Scientist: A tryptophan sits on a helix in this site on DegU, a transcriptional regulatory protein from Actinomadura macrotermitis. What does a 90-residue minibinder need to fit there?

The target sequence is MSSVGETVRTRSDSVSLPGSQAIWTEHVGRVHLLSTREVQVFTKLGEGYSNRLIARQFGIAERTVKTHVAQIMSKLGVDSRLQAGLVSVLHRLLNEGAIDDGCR

The starting binder is MSRDDDEDEIERILRRLVARLARAARNPERFDRVMRQLRRLIDVIRRHPRGDGNDGDNDGFVHRAVYQVDSFVEFIFRLILRRRRRRRRR

Here is the predicted structure of the unmutated complex.
């Protein structure tokens, strides 16, 4: 019983949000479907870069960046560039141990 | 003519604030501040969905991005609380 709902004294039941919150876990679980270039663009989305800045950084056209973003959205199952960026932020937080208190 | 900017601007603002979370990942104080800014902005936008104050007759739809960011923020908060419980001293 992985002690779901361990989060807080919000409720006495061990209710977690498996339904409505599971979608973020599902989106981020699809990051492995991205190609190498798509991962690079995806990372910049989570860092707040505009398409123009991404294009400049990679030396490619803005339209090519928009194509990559559309492919990322399709693979992650999200509906918008913003949503893809949210998944990117989540992916980074999960991989880095979520702001590990500065302990090595 | 006003075809794209208003809705894109809200999405842009939210995107930039959310992206600051990623850059604040190793600075807890800044991370908390950005999270509070996000929650406050979302709360303000939700309280003015359709002409509660300004464009009353303009059709009060709440920008879809607000729902997505709100859901995301709640998910992140739960991750943080779960991690903070990591190991109470034994």
């Amino acid at each position: 019983m992985s002690s779901v709902g361990e989060t807080v004294r919000t409720r006495s039941d061990s209710v977690s949000l498996p339904g409505s919150q599971a979608i973020w876990t599902e989106h981020v679980g699809r990051v492995h479907l991205l190609s190498t270039r798509e991962v690079q663009v995806f990372t910049k989305l989570g860092e707040g870069y505009s398409n123009r800045l991404i294009a400049r950084q990679f030396g490619i056209a803005e339209r090519t960046v928009k194509t990559h973003v559309a492919q990322i959205m399709s693979k992650l199952g999200v509906d918008s560039r913003l949503q893809a960026g949210l998944v990117s932020v989540l992916h980074r937080l999960l991989n880095e141990g979520a702001i590990d208190d500065g302990c090595r | 003519m006003s075809r794209d900017d208003d809705e894109d601007e809200i999405e842009r603002i939210l995107r930039r604030l959310v992206a600051r979370l990623a850059r604040a990942a190793r600075n807890p104080e800044r991370f908390d501040r950005v999270m509070r800014q996000l929650r406050r902005l979302i709360d303000v936008i939700r309280r003015h969905p359709r002409g509660d104050g300004n464009d009353g007759d303009n059709d009060g739809f709440v920008h879809r991005a607000v729902y997505q960011v709100d859901s995301f923020v709640e998910f992140i908060f739960r991750l943080i609380l779960r991690r903070r419980r990591r190991r109470r001293r034994r």

Colleague: Every structure and effect here is computed, with outcomes reflecting how a predicted interface is rated, and nothing is measured. That tryptophan is the target's W24. The binder's third helix lies against it, L82 and L86, while its first helix runs past E47 and V89.

Scientist: What does A22→N do in the binder's first helix?

Colleague: It is predicted to improve binding. Alanine rests against the target's V89, whereas asparagine meets G46 and hydrogen-bonds to R92, so a small polar group seems to suit this edge. The binder's A25 also gains a backbone hydrogen bond to the target's A98. This variant becomes the template, the best design so far and the base for further edits.

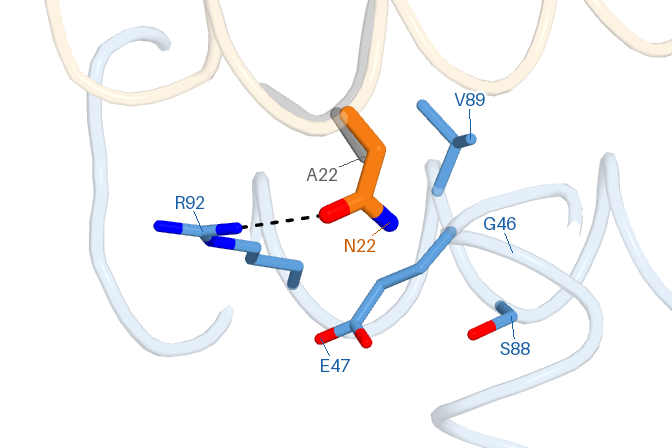
A22→N near target G46, V89 and R92, with the old side chain gray, the new one orange and target residues blue. Throughout, dashed lines are the polar contacts of just the one model drawn; the discussion ignores those that don't recur across predictions.

Scientist: And V18→I, R23→A and S71→K together?

Colleague: Computed binding goes down, so the template stays. Isoleucine trades the target's G85 for L82, and position 23 has no lasting contact either way. In the third helix, serine hydrogen-bonds to the target's W24, which the long lysine only grazes. That lost bond may matter, but the edits aren't separated.

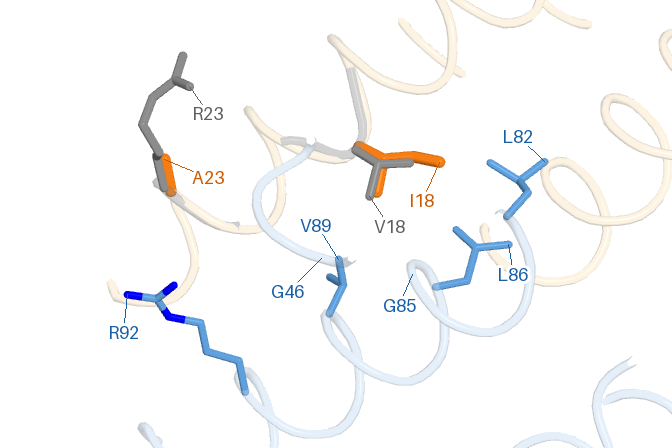
V18→I and R23→A, with target G85, L82 and L86.

Scientist: How about V18→Y with Q68→N and F72→S?

Colleague: They are expected to hurt badly and are dropped. No reliable placement emerges, so the new contacts are unknown. In the template, F72 covers the target's W24, L86 and V89, Q68 hydrogen-bonds to S80 and Q83, and V18 fits against G85 and L86. Losing the ring, shortening the amide or crowding the valine's space could each contribute.

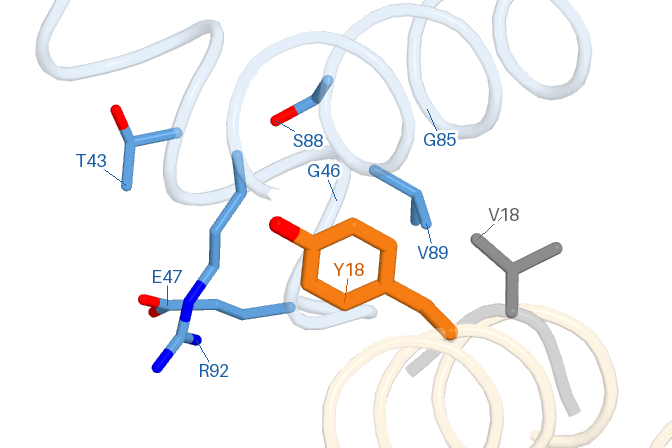
V18→Y laid onto the template's pose, near target G46, G85 and V89.

Scientist: What happens with F75→H in the third helix?

Colleague: Computed binding falls sharply, and the template stands. Histidine keeps phenylalanine's contacts with the target's Q21, W24 and L90 and adds a hydrogen bond to Q21. But the binder shifts, and its A25 loses the backbone bond to A98. The local contacts alone don't explain the drop.

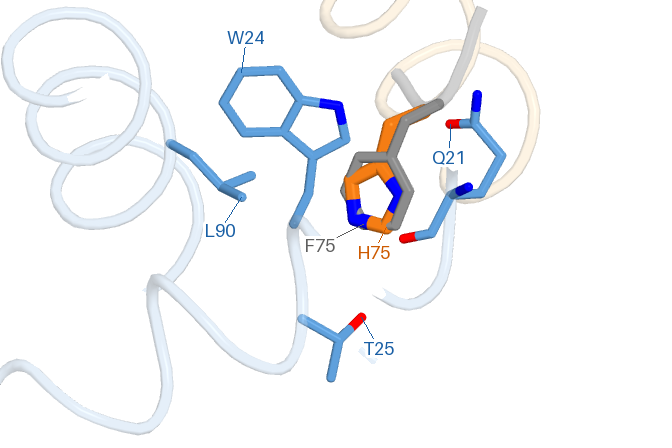
F75→H beside target Q21, W24 and L90.

Scientist: And R15→M, A19→G and F75→H as a set?

Colleague: That variant is predicted to improve binding and becomes the template. Methionine settles against the target's R81 and L82, replacing an arginine that sat near R81's like charge. Glycine only skims G46 to G48, where alanine touched E47. H75 hydrogen-bonds to Q21's side chain and backbone. Since F75→H alone is expected to hurt, the first-helix edits probably supply the gain or let the histidine fit.

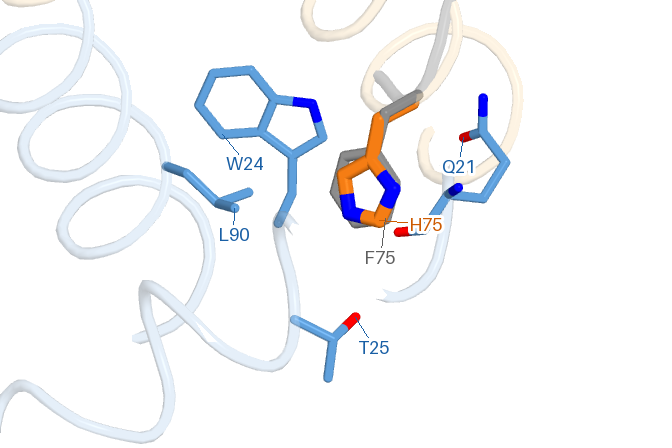
F75→H with target Q21, W24, T25 and L90.

Scientist: What about R26→H, G56→S and H75→F?

Colleague: Computed binding holds about level, so none is kept. In a binder loop, H26 replaces a salt bridge to the target's E96 with hydrogen bonds to R92 and E96. Position 56 stays off the interface. Phenylalanine gives up histidine's side-chain bonds but still meets Q21, W24 and L90, suggesting either ring can serve in this setting.

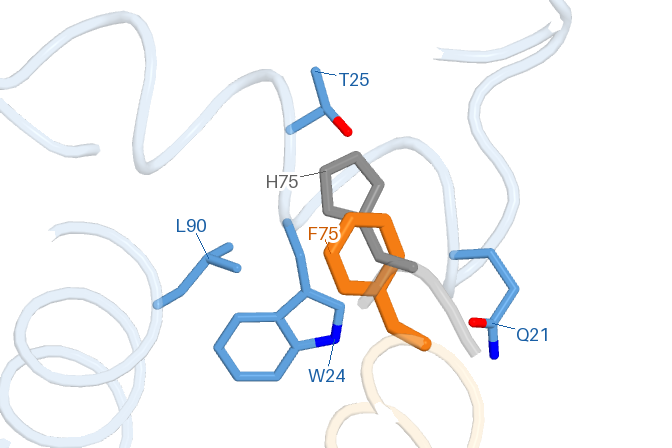
H75→F next to target Q21, W24 and L90.

Scientist: Where do E11→L, E74→D and R83→V lead?

Colleague: To a steep drop in computed binding, and they are discarded. In the first helix, position 11 leaves the target's R81 for L82, G85 and L86. The binder shifts, with M15 moving off R81 and L82 onto V89. In the third helix, D74 gains a hydrogen bond to Q21, but V83 loses arginine's contact with I99 and salt bridge to D100. Leucine may pull the first helix out of register, though no edit is isolated.

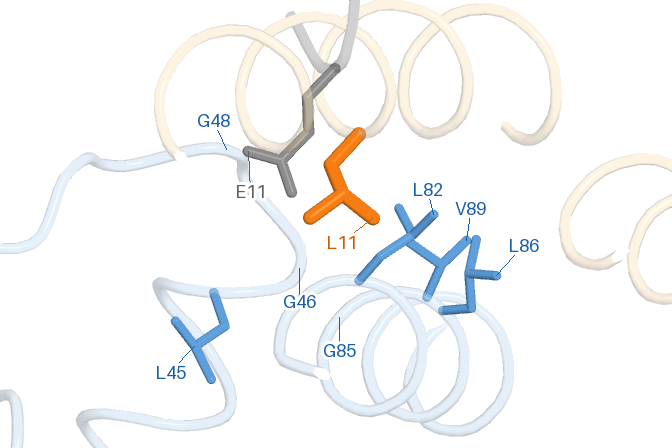
E11→L near target L82, G85 and L86, with the old binder laid onto the new pose.

Scientist: And L21→S, F31→E and R78→I?

Colleague: They are predicted to impair binding severely, so the template stays. The variant can't be placed with any certainty. In the template, L21 and the second helix's F31 cover the target's V89, F31 also reaches L93, and R78 leans on Q21. Putting a hydroxyl and a charge against that greasy patch is a plausible cause.

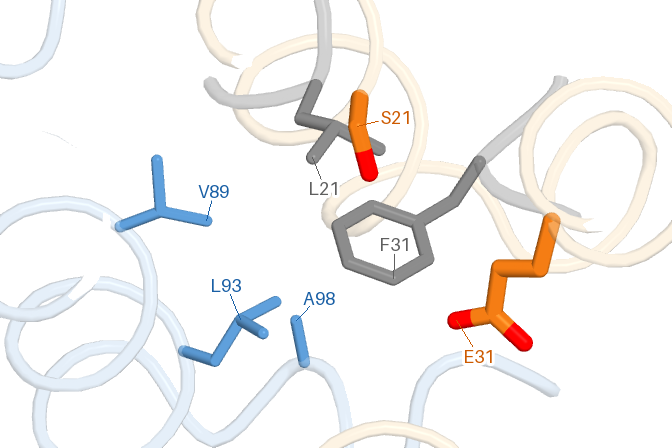
F31→E and L21→S laid onto the template's pose, near target V89 and L93.

Scientist: What comes of R26→H, A65→L and R83→F?

Colleague: Computed binding goes up, and this is the new template. In the third helix, leucine makes firm contact with the target's L82, which alanine hardly reaches. F83 lies against I99 and D100 without arginine's salt bridge, and H26 gives up the bridge to E96. The binder's E11 also gains a hydrogen bond to L82's backbone. Better nonpolar coverage may outweigh the lost bridges, but the credit belongs to the set.

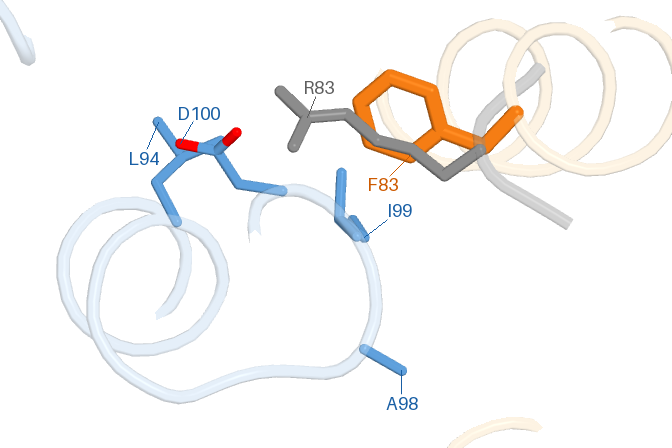
R83→F beside target A98, I99 and D100.

Scientist: How does E11→Y fare?

Colleague: It is expected to hurt and isn't kept. Tyrosine lies along the target's R81 and L82 and hydrogen-bonds to R81, but glutamate's bond to the L82 backbone disappears. An acid may suit this spot beside an arginine better than a bulky ring does.

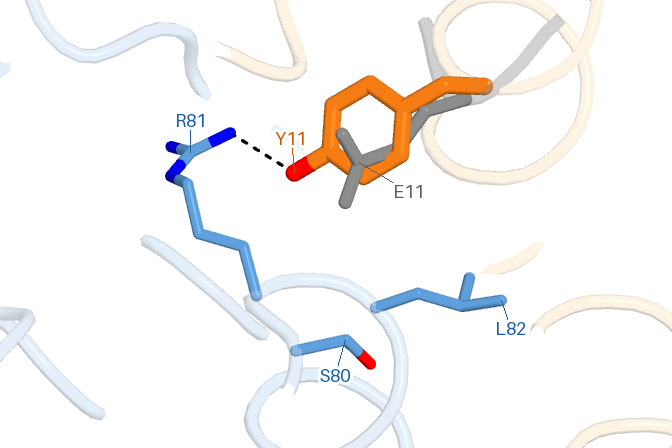
E11→Y near target S80, R81 and L82.

Scientist: What about R23→A by itself?

Colleague: Computed binding hardly moves, and the template stays. Arginine only brushes the target's E47, and alanine only brushes R92. That points to V18→I or S71→K as the cause of the earlier loss, although the template differed then.

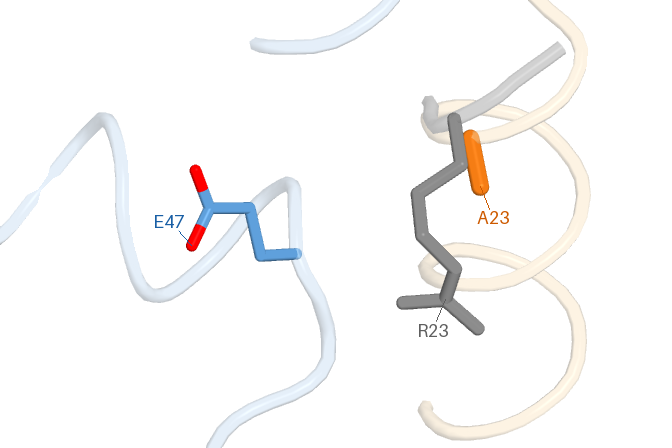
R23→A with target E47.

Scientist: And H48→E, in a binder loop?

Colleague: It is predicted to leave binding about the same and isn't carried forward. Neither side chain keeps contact with the target, so the added charge has no evident partner.

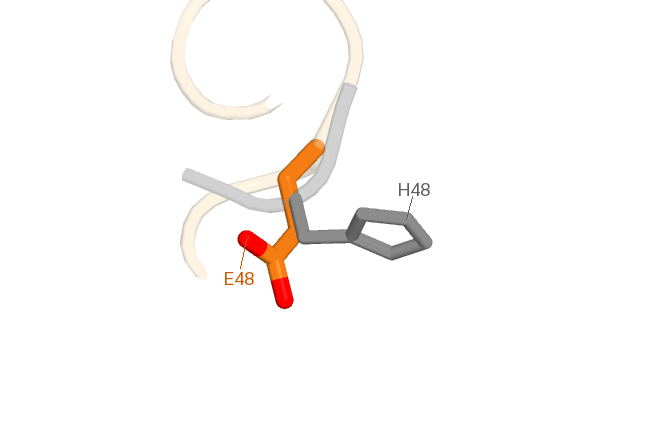
H48→E, with no target residue close enough to draw.

Scientist: What do A25→V, R64→K and L79→I do?

Colleague: Together they are expected to make little difference, leaving the template in place. V25 adds the target's L93 to its contact with R92, and K64 forms a salt bridge with the target's D79. The binder's I79, however, loses leucine's contact with I99. Gains and losses may cancel.

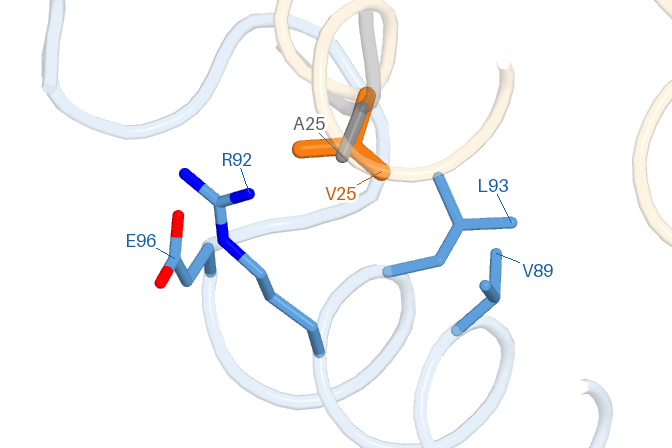
A25→V near target R92 and L93.

Scientist: And R23→L?

Colleague: Computed binding is essentially unchanged, so arginine stays. Leucine, like alanine, trades a glancing contact with the target's E47 for one with R92. This position seems too peripheral to matter much.

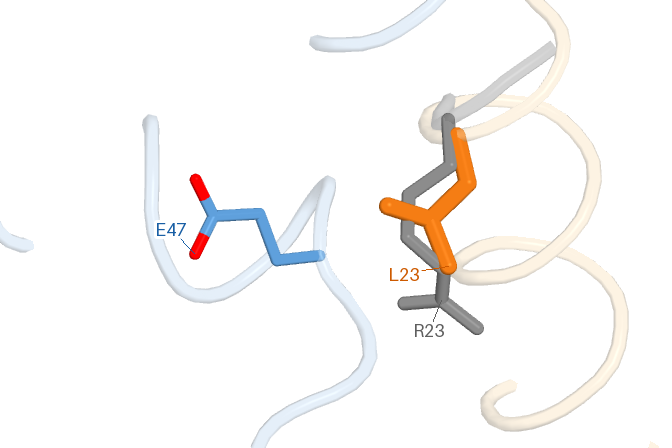
R23→L with target E47.

Scientist: What does G19→Y do in the first helix?

Colleague: It is predicted to impair binding greatly and is set aside. Glycine lies close to the target's G46, E47 and G48. Tyrosine presses on E47, the binder shifts, and its A25 loses R92. Earlier designs accommodate alanine here, so the ring's bulk is the likely problem.

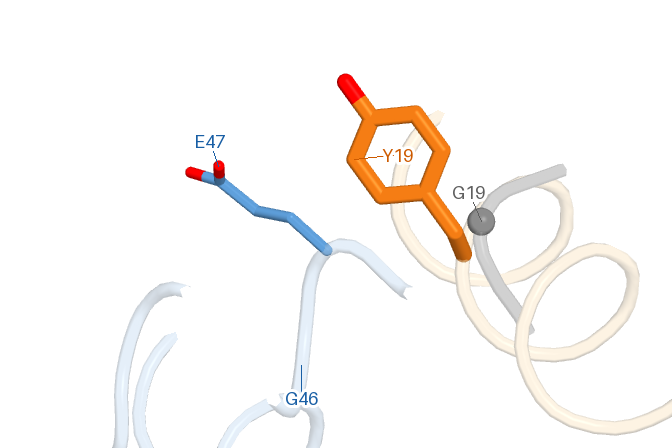
G19→Y near target G46 and E47, with the old binder laid onto the new pose.

Scientist: And V69→Y in the third helix?

Colleague: Computed binding goes down a long way, and the template stands. Valine nestles against the target's L82, while tyrosine finds no stable contact. The binder's S71 also stops resting on W24, and A25 leaves R92. The ring probably cannot fit valine's space.

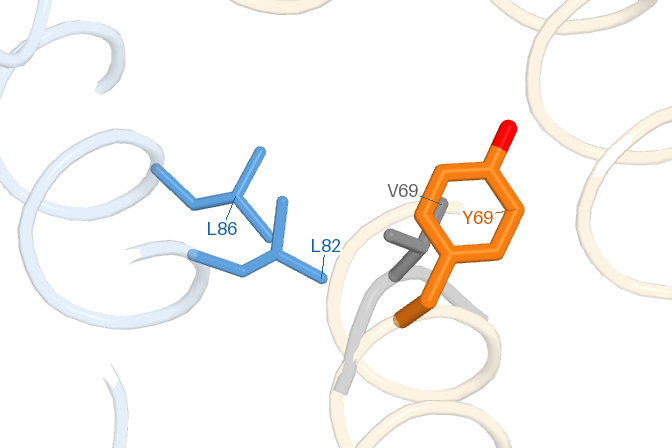
V69→Y beside target L82 and L86.

Scientist: Which design comes out best overall?

Colleague: The template carrying R15→M, A19→G, A22→N, R26→H, A65→L, F75→H and R83→F. Its predicted binding is far better than the start's, and its interface is modelled with confidence.

Its sequence is MSRDDDEDEIERILMRLVGRLNRAAHNPERFDRVMRQLRRLIDVIRRHPRGDGNDGDNDGFVHRLVYQVDSFVEHIFRLILRFRRRRRRR

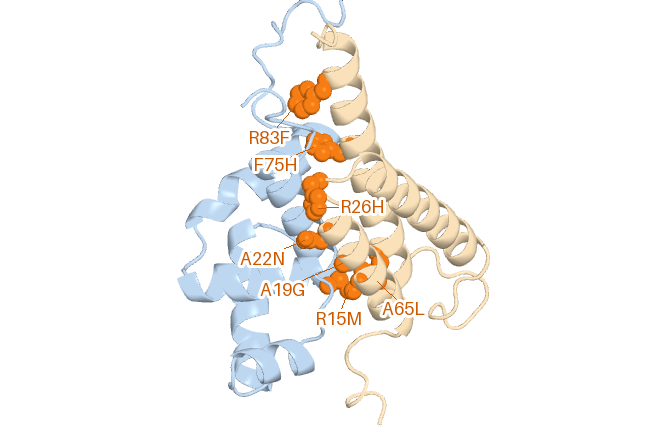
The whole final complex, with the target pale blue, the binder pale orange and side chains that differ from the start as orange spheres.

Scientist: So what does this target want from a binder?

Colleague: The predictions favor a broad nonpolar face with polar edges. The binder's L14, M15, L65 and V69 surround the target's L82, V18 meets G85 and L86, and L21 and F31 cover V89 and L93. F72 and a ring at 75 lie against W24, while L79, I80 and F83 meet I99. Much of that is inferred from contacts and grouped edits.

At the edges, they favor asparagine at binder position 22 for the target's G46 and R92, and glutamate at 11 for the L82 backbone. The best design also keeps Q68 bonded to S80 and Q83, and S71 to W24. Positions 23 and 48 look tolerant. The predictions favor keeping 19 small and 69 compact, avoiding tyrosine at 11, 19 and 69, and not trading the nonpolar side chains at 21, 31 and 72 for polar ones.